# Mutating a minibinder against a zinc/iron-chelating domain protein

The starting design is a helical minibinder of 74 residues. Its first helix lies along the target, a zinc/iron-chelating domain-containing protein from Desulfosarcinaceae, with the second and third helices adding further contacts.

Target sequence: MTAPLSAIPWNTPALWCEANASLADALRTHWSALAGNHRQARQARRLLESIFPRMDILCEQACPACTDVCCQRAWVWADFRDLLFFHLAGIPPPERQLLSQPGDHCRYAGPDGCRLERLQRPFVCTWYLCPAQMRHLRQTPAEMKKVSESLQLIKRLRREMEASFIEAVA

Starting design: MKEKFKKMAISSKRQEFIDELVEEVGGGNAEEVIKEVKKYTSFKDLFVAFLKKYPDKAEILRPLYKEFIKEILD

Predicted structure:
């Protein structure tokens, strides 16, 4: 039996708590072997923080009149790379997985936008830009280049942190 | 412990595959890609469906799927 493609990981409070506790335990147990992971997590955090002001501007430009909330359209949930990043960077994970079942409304979508701080959001919530946001970003090519390069580097760091973490905890 | 985290990491491989489909094949139309993703229970069936829907993207889809399967099986 194979899990459905859209199965949401750690979608109950107990599974979510267990996943985060396992990571916390592994970081404590293997602290000295994970110095490189911590450095990569700090780099990823700095890159995210460097693009957040632009993301805020894009949201201000595109979202006030929007009737089609992006969180409800996107396939959004925290994956292993997200949890690993939260723990390595010292970011408190959200209290629960974003969705319980496919098709659910994201529990953190509020009337004034996302209830999560930007660093607490899964990476997909940052890298996905809706068509309206993309139209605005294209009007500033230098900023588009900076955002694109930052997102690609973060994607690479996420892959590298995962691979080196799994090797270190063997 | 290594096997536990390898199993957890499957969630990232799945998310990455979907993200690449949105970026490389959907042309930024995440809603349409996600709608197709929700129809299938296996990555093979999804891949076959995408080859049918986007035949002009086969040269992108095949390496993407091969790399994904390699990562899942390793």
């Amino acid at each position: 039996m194979t899990a459905p493609l859209s199965a949401i990981p750690w979608n109950t409070p107990a599974l979510w708590c267990e996943a985060n506790a396992s990571l916390a335990d592994a970081l404590r147990t293997h602290w000295s072997a994970l110095a490189g992971n911590h450095r990569q997590a700090r780099q990823a955090r700095r890159l995210l923080e460097s693009i957040f002001p632009r993301m805020d501007i894009l949201c201000e430009q595109a979202c006030p009149a929007c009737t089609d909330v992006c969180c409800q359209r996107a396939w959004v949930w925290a994956d292993f790379r997200d949890l690993l990043f939260f723990h390595l960077a010292g970011i408190p994970p959200p209290e629960r997985q974003l969705l319980s079942q496919p098709g659910d409304h994201c529990r953190y979508a509020g009337p004034d936008g996302c209830r999560l701080e930007r660093l607490q959001r899964p990476f997909v919530c940052t890298w996905y830009l809706c068509p309206a946001q993309m139209r605005h970003l294209r009007q500033t090519p230098a900023e588009m280049k900076k955002v694109s390069e930052s997102l690609q580097l973060i994607k690479r760091l996420r892959r590298e942190m995962e691979a080196s973490f799994i090797e270190a905890v063997a | 412990m290594k096997e536990k985290f390898k199993k957890m990491a499957i969630s990232s491989k799945r998310q990455e595959f979907i993200d690449e489909l949105v970026e490389e094949v959907g042309g930024g139309n995440a809603e349409e890609v996600i709608k197709e993703v929700k129809k299938y229970t296996s990555f093979k069936d999804l891949f076959v469906a995408f080859l049918k829907k986007y035949p002009d993207k086969a040269e992108i889809l095949r390496p993407l799927y091969k790399e994904f399967i390699k990562e899942i099986l390793d």

All structures and outcomes here are computed, not measured. Every mutation is in the binder, and each mutant is compared with the current lead, initially the starting design.

## 1. F5S

Is F5S predicted to be an improvement or a regression in binding?

Result: A large regression. In the binder's first helix, F5 nestles among target S22, L23, A26, F80, F165 and V169. With serine, no reliable bound arrangement emerges, probably because a small polar group cannot fill this mostly hydrophobic pocket.

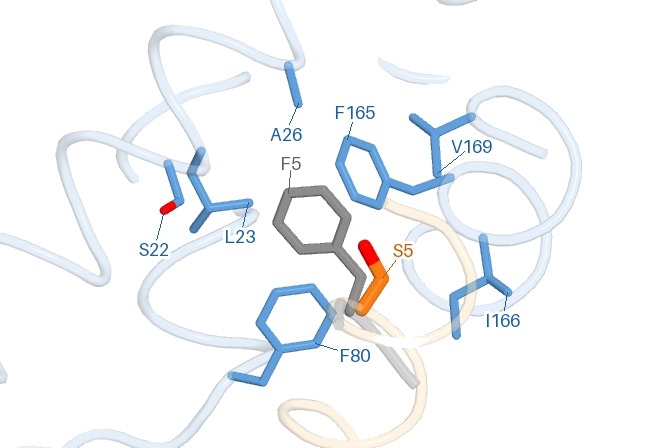
F5S near target L23, F80 and F165, with the old side chain gray, the new one orange and target residues blue. Only one of the repeated predictions is pictured each time, with dashes for its possible hydrogen bonds; only those that persist from model to model count as bonds in the text.

## 2. E16R

Does E16R help or harm predicted binding?

Result: It harms it greatly. Binder E16, in the first helix, forms salt bridges with target R81 and R159. Arginine puts a positive charge beside both, likely turning attraction into repulsion. Binder K13 also loses its salt bridge to target E162.

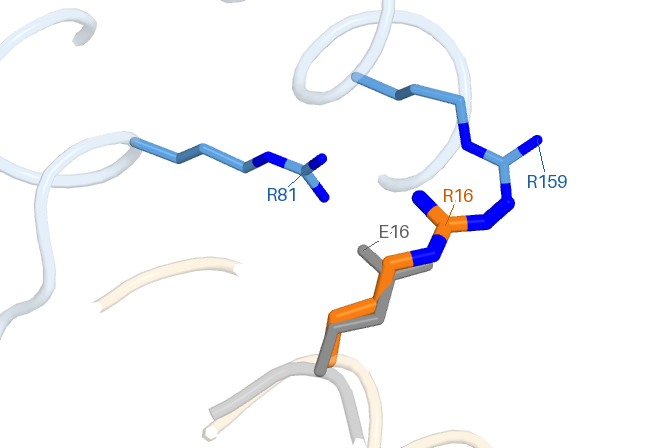
E16R beside target R81 and R159.

## 3. E16W and I18P

True or false: E16W with I18P weakens predicted binding.

Result: True, and by a lot. The mutant has no dependable pose. Tryptophan cannot keep binder E16's salt bridges, while proline replaces an isoleucine touching target W75 and may distort the first helix. Their effects cannot be separated here.

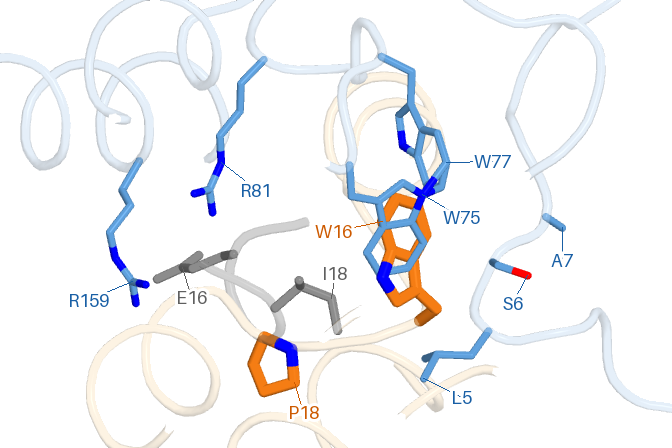
E16W and I18P laid onto the earlier design's pose, near target W75, R81 and R159.

## 4. R14Q

Should we expect R14Q to bind worse than the current lead?

Result: No, about the same. From the first helix, binder R14 hydrogen-bonds to the backbone of target P4, L5 and A7. Glutamine only grazes target A3 and W77, so those bonds appear dispensable. The mutation is not kept.

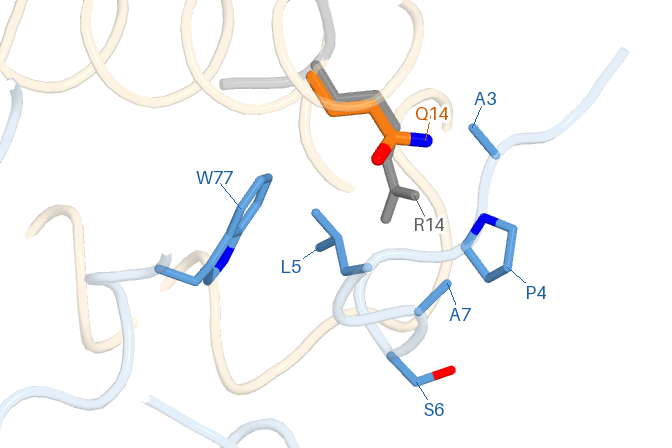
R14Q near target P4, L5, A7 and W77.

## 5. S12H

Is S12H an improvement or a regression in modelled binding?

Result: A severe regression. Binder S12, in the first helix, sits against target D79 and R81, hydrogen-bonding to E162 and the backbone of F80 and R81. Histidine yields no credible pose; its ring is probably too bulky for this polar niche.

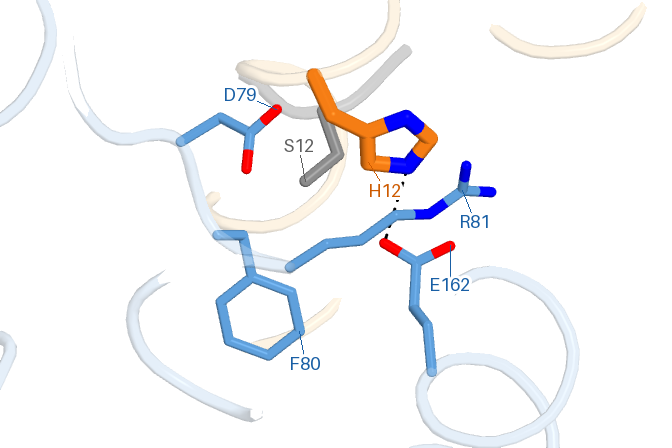
S12H among target D79, F80, R81 and E162.

## 6. E16L

Is E16L expected to help or harm binding?

Result: It harms it. Leucine merely brushes target R81, and the salt bridges to R81 and R159 disappear. The setback is smaller than with arginine, consistent with losing attraction without adding repulsion.

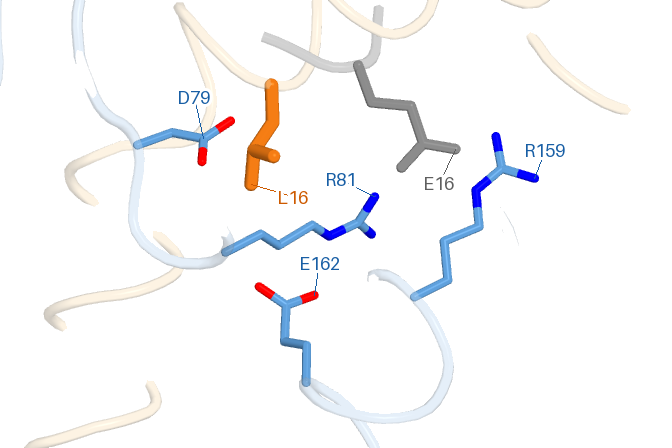
E16L near target R81 and R159.

## 7. E16M

True or false: E16M makes a weaker binder in the model.

Result: True. Methionine also makes only glancing contact with target R81, and binder K13 loses its salt bridge to target E162. Flexibility seems no substitute for glutamate's negative charge.

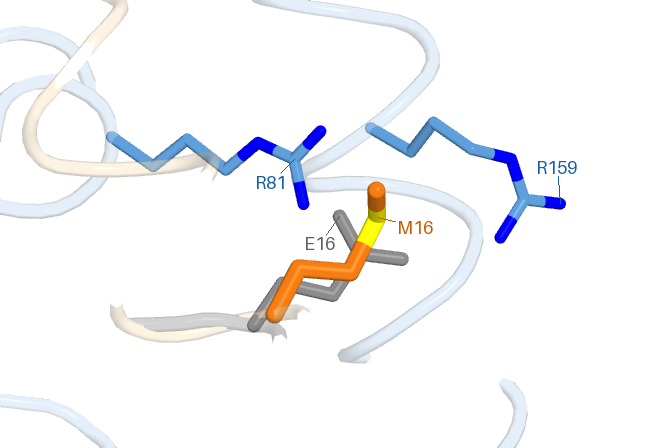
E16M facing target R81 and R159.

## 8. S12Q

Is S12Q predicted to bind worse than the current lead?

Result: Yes, far worse. No convincing complex forms to replace the serine's network with target F80, R81 and E162. Glutamine, like histidine, can hydrogen-bond, which suggests that size is the obstacle for both.

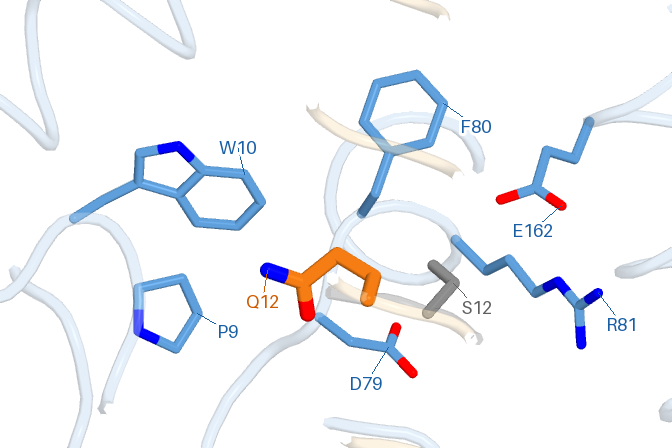
S12Q near target F80, R81 and E162.

## 9. K38N

For predicted binding, is K38N an improvement or a regression?

Result: Neither; it performs on par. In the second helix, binder K38 hardly reaches target G103. Asparagine hydrogen-bonds to target S6, but binder E23 loses its salt bridge to target K155, perhaps offsetting the gain. The lead is unchanged.

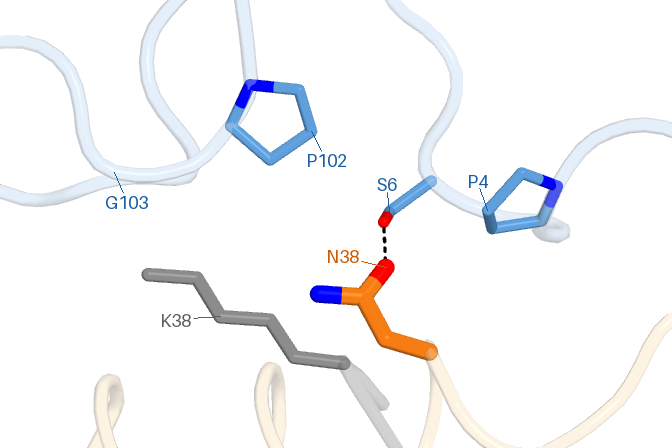
K38N with target S6 and G103.

## 10. T41S

Does T41S help or harm computed binding?

Result: Neither, really. Binder T41 sits in a loop, skimming target residues T2 to L5. Serine skims most of the same stretch, so the missing methyl group seems unimportant. Threonine stays.

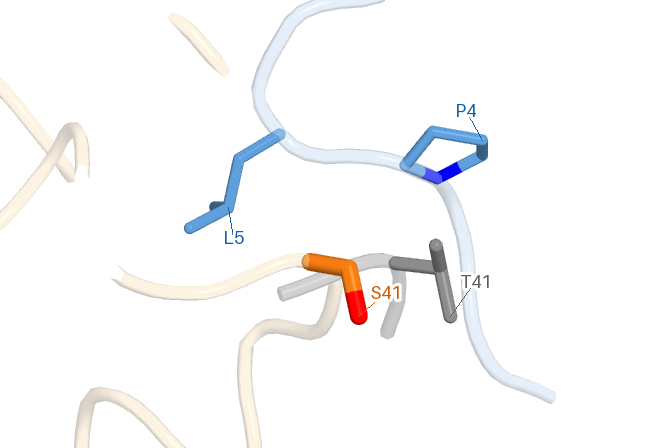
T41S beside target P4 and L5.

## 11. Q15F

True or false: Q15F lowers predicted affinity.

Result: False, it raises it. Binder Q15, in the first helix, hydrogen-bonds to target W77 and touches D79. Phenylalanine instead settles against target F123, V124, W127 and K155, and binder R14 gains contacts with target W75 and W77. Covering this largely hydrophobic patch plausibly outweighs the polar contacts lost here and at binder S12 and K13. This mutant becomes the current lead.

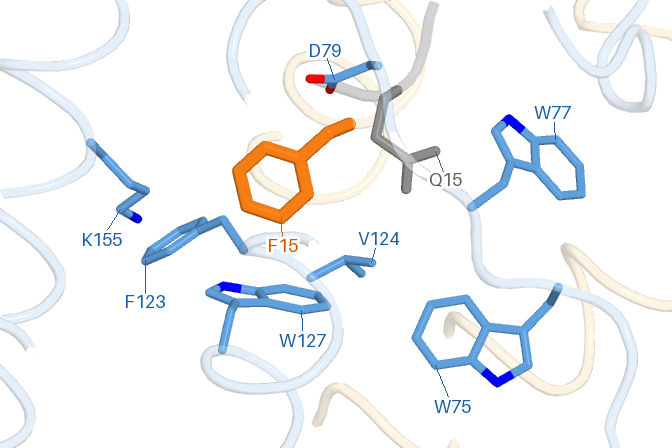
Q15F with target W77, F123, V124, W127 and K155.

## 12. F43Y

Should F43Y bind worse than the current lead, according to the model?

Result: No, it should bind better. In the lead's third helix, F43 rests on target A3, P4 and L5, with a backbone hydrogen bond to A3. Tyrosine retains only the P4 and L5 packing, so the contacts do not explain the gain. F43Y joins Q15F in the current lead.

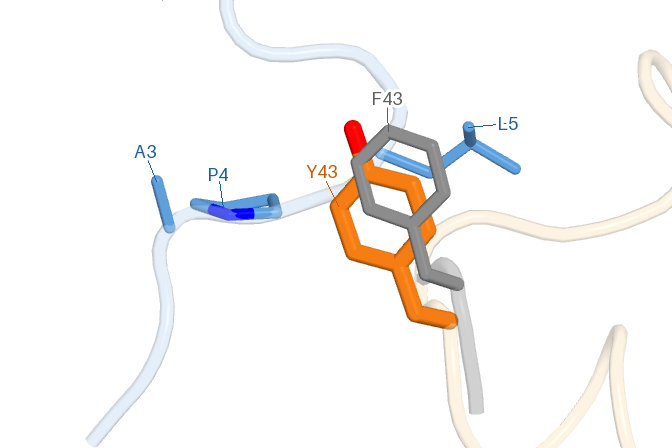
F43Y against target A3, P4 and L5.

## 13. G26A and I34L

Are G26A and I34L together a predicted improvement or regression?

Result: An improvement. In the current lead, neither loop residue G26 nor second-helix I34 touches the target consistently. Alanine still does not, but leucine reaches target Y128, and binder R14 shifts its backbone bonding from target W75 to P4 and A7. Leucine may add useful packing and alanine may stiffen the loop, though neither is tested alone. Both are carried forward.

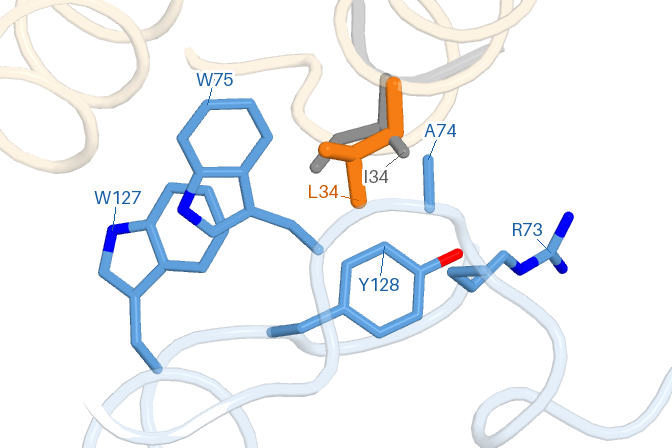
I34L near target W75, W127 and Y128.

## 14. S11A and E16Q

Does pairing S11A with E16Q help or harm predicted binding?

Result: It harms it. Binder S11, in the first helix, touches target P9 and D79 and hydrogen-bonds to the F80 backbone; alanine only grazes P9. Glutamine gives up the salt bridges to target R81 and R159 and meets W77. The pose shifts, and binder S12 loses its bonds to target R81 and E162. Either mutation could be responsible.

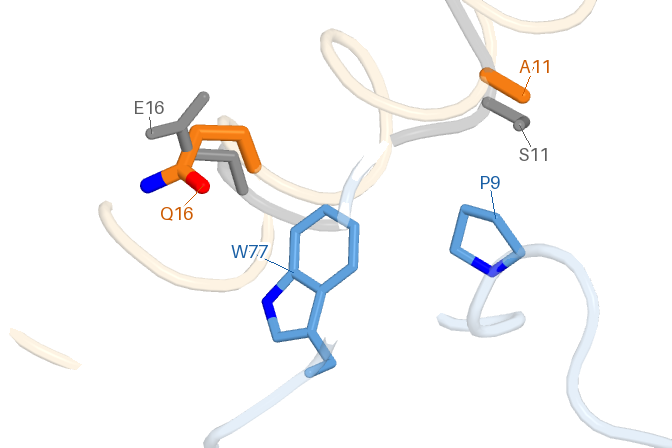
S11A and E16Q near target P9 and W77, with the old binder laid onto the new pose.

## 15. K2P and E31A

True or false: K2P with E31A is expected to weaken binding.

Result: False; it barely shifts. At the start of the first helix, proline keeps lysine's contact with target A170 but loses I166 and the E167 salt bridge. In the second helix, alanine still touches target Y128 and P131, without glutamate's salt bridge to R73 or hydrogen bond to Y128. These polar links appear to add little. Neither mutation is kept.

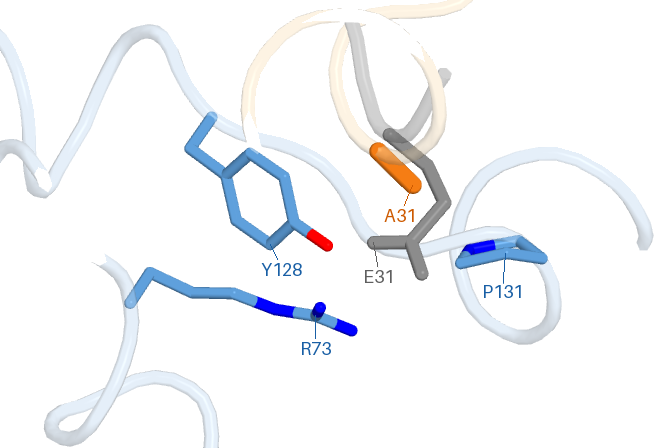
E31A near target R73, Y128 and P131.

## 16. L73Y

Would we expect L73Y to bind worse than the current lead?

Result: No, about the same. Binder L73, in the fourth helix, touches target T2. Tyrosine adds a hydrogen bond there and reaches target M1, but this chain end may be too mobile to reward extra contact. Leucine stays.

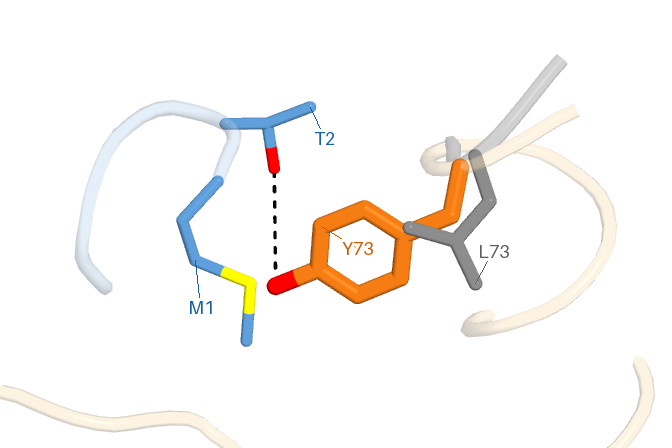
L73Y beside target M1 and T2.

## 17. F5M

Is F5M an improvement or a regression in computed binding?

Result: Neither. Methionine keeps the phenylalanine's pocket contacts except target A26, which binder M1 now covers, while binder R14 lets go of target P4 and A7. Set beside F5S, this suggests the pocket needs hydrophobic bulk, not necessarily a ring. The lead retains F5.

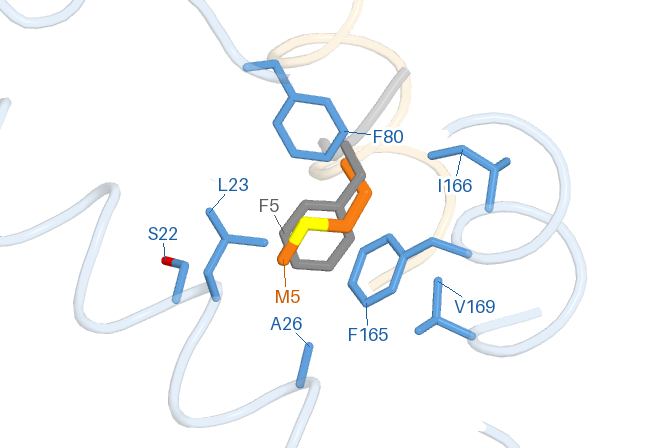
F5M among target L23, A26, F80, F165 and V169.

## 18. S11D and A30H

Are S11D and A30H together predicted to help or harm binding?

Result: They harm it. Aspartate keeps the serine's contact with target P9 but loses D79 and the F80 backbone bond. In the second helix, histidine keeps alanine's contacts with target W127 and Y128 and adds a bond to the W127 backbone. Binder E16 also loses its salt bridge to target R159. Repulsion from target D79 is a plausible cause, but the two mutations are not separated.

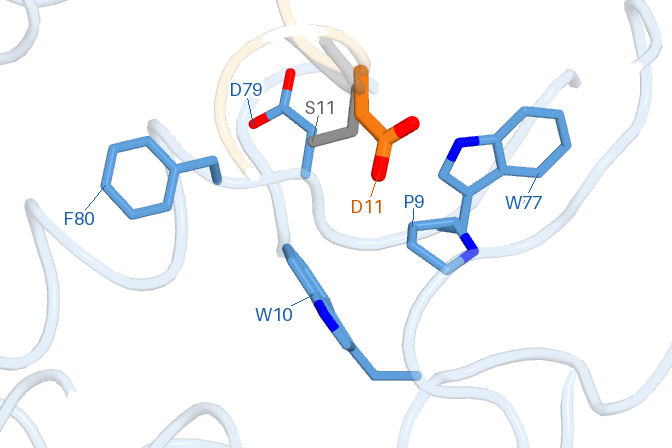
S11D near target P9, D79 and F80.

## The final design

The best design comes from mutant 13 and carries Q15F, G26A, I34L and F43Y. It is predicted to bind far better than the start, with a confidently modelled interface.

Final sequence: MKEKFKKMAISSKRFEFIDELVEEVAGGNAEEVLKEVKKYTSYKDLFVAFLKKYPDKAEILRPLYKEFIKEILD

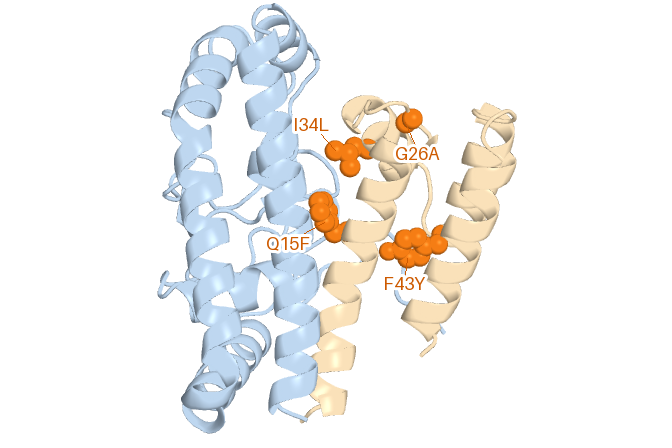
The final complex, with the target pale blue, the binder pale orange and side chains that differ from the start as orange spheres.

## What this target wants

The predictions favor an interface carried by the binder's first helix. Position 5 needs a large hydrophobic side chain, phenylalanine or methionine, in the pocket around target L23, F80 and F165. Position 12 suits a small serine bonding to target F80, R81 and E162. Position 15 favors phenylalanine against target F123, V124 and W127, and position 16 a negative charge facing target R81 and R159.

Beyond that helix, the predictions favor binder Y43 beside target L5, and binder A26 and L34 as a pair. Binder S11 is worth keeping, although it is only ever changed alongside another residue. Binder positions 2, 14, 31, 38, 41 and 73 tolerate the substitutions tried.

The modelled results argue against a small polar residue at binder position 5, bulk at 12, and a neutral or especially a positive residue at 16. Proline within the first helix, as at 18, is also suspect, though it is not tested alone.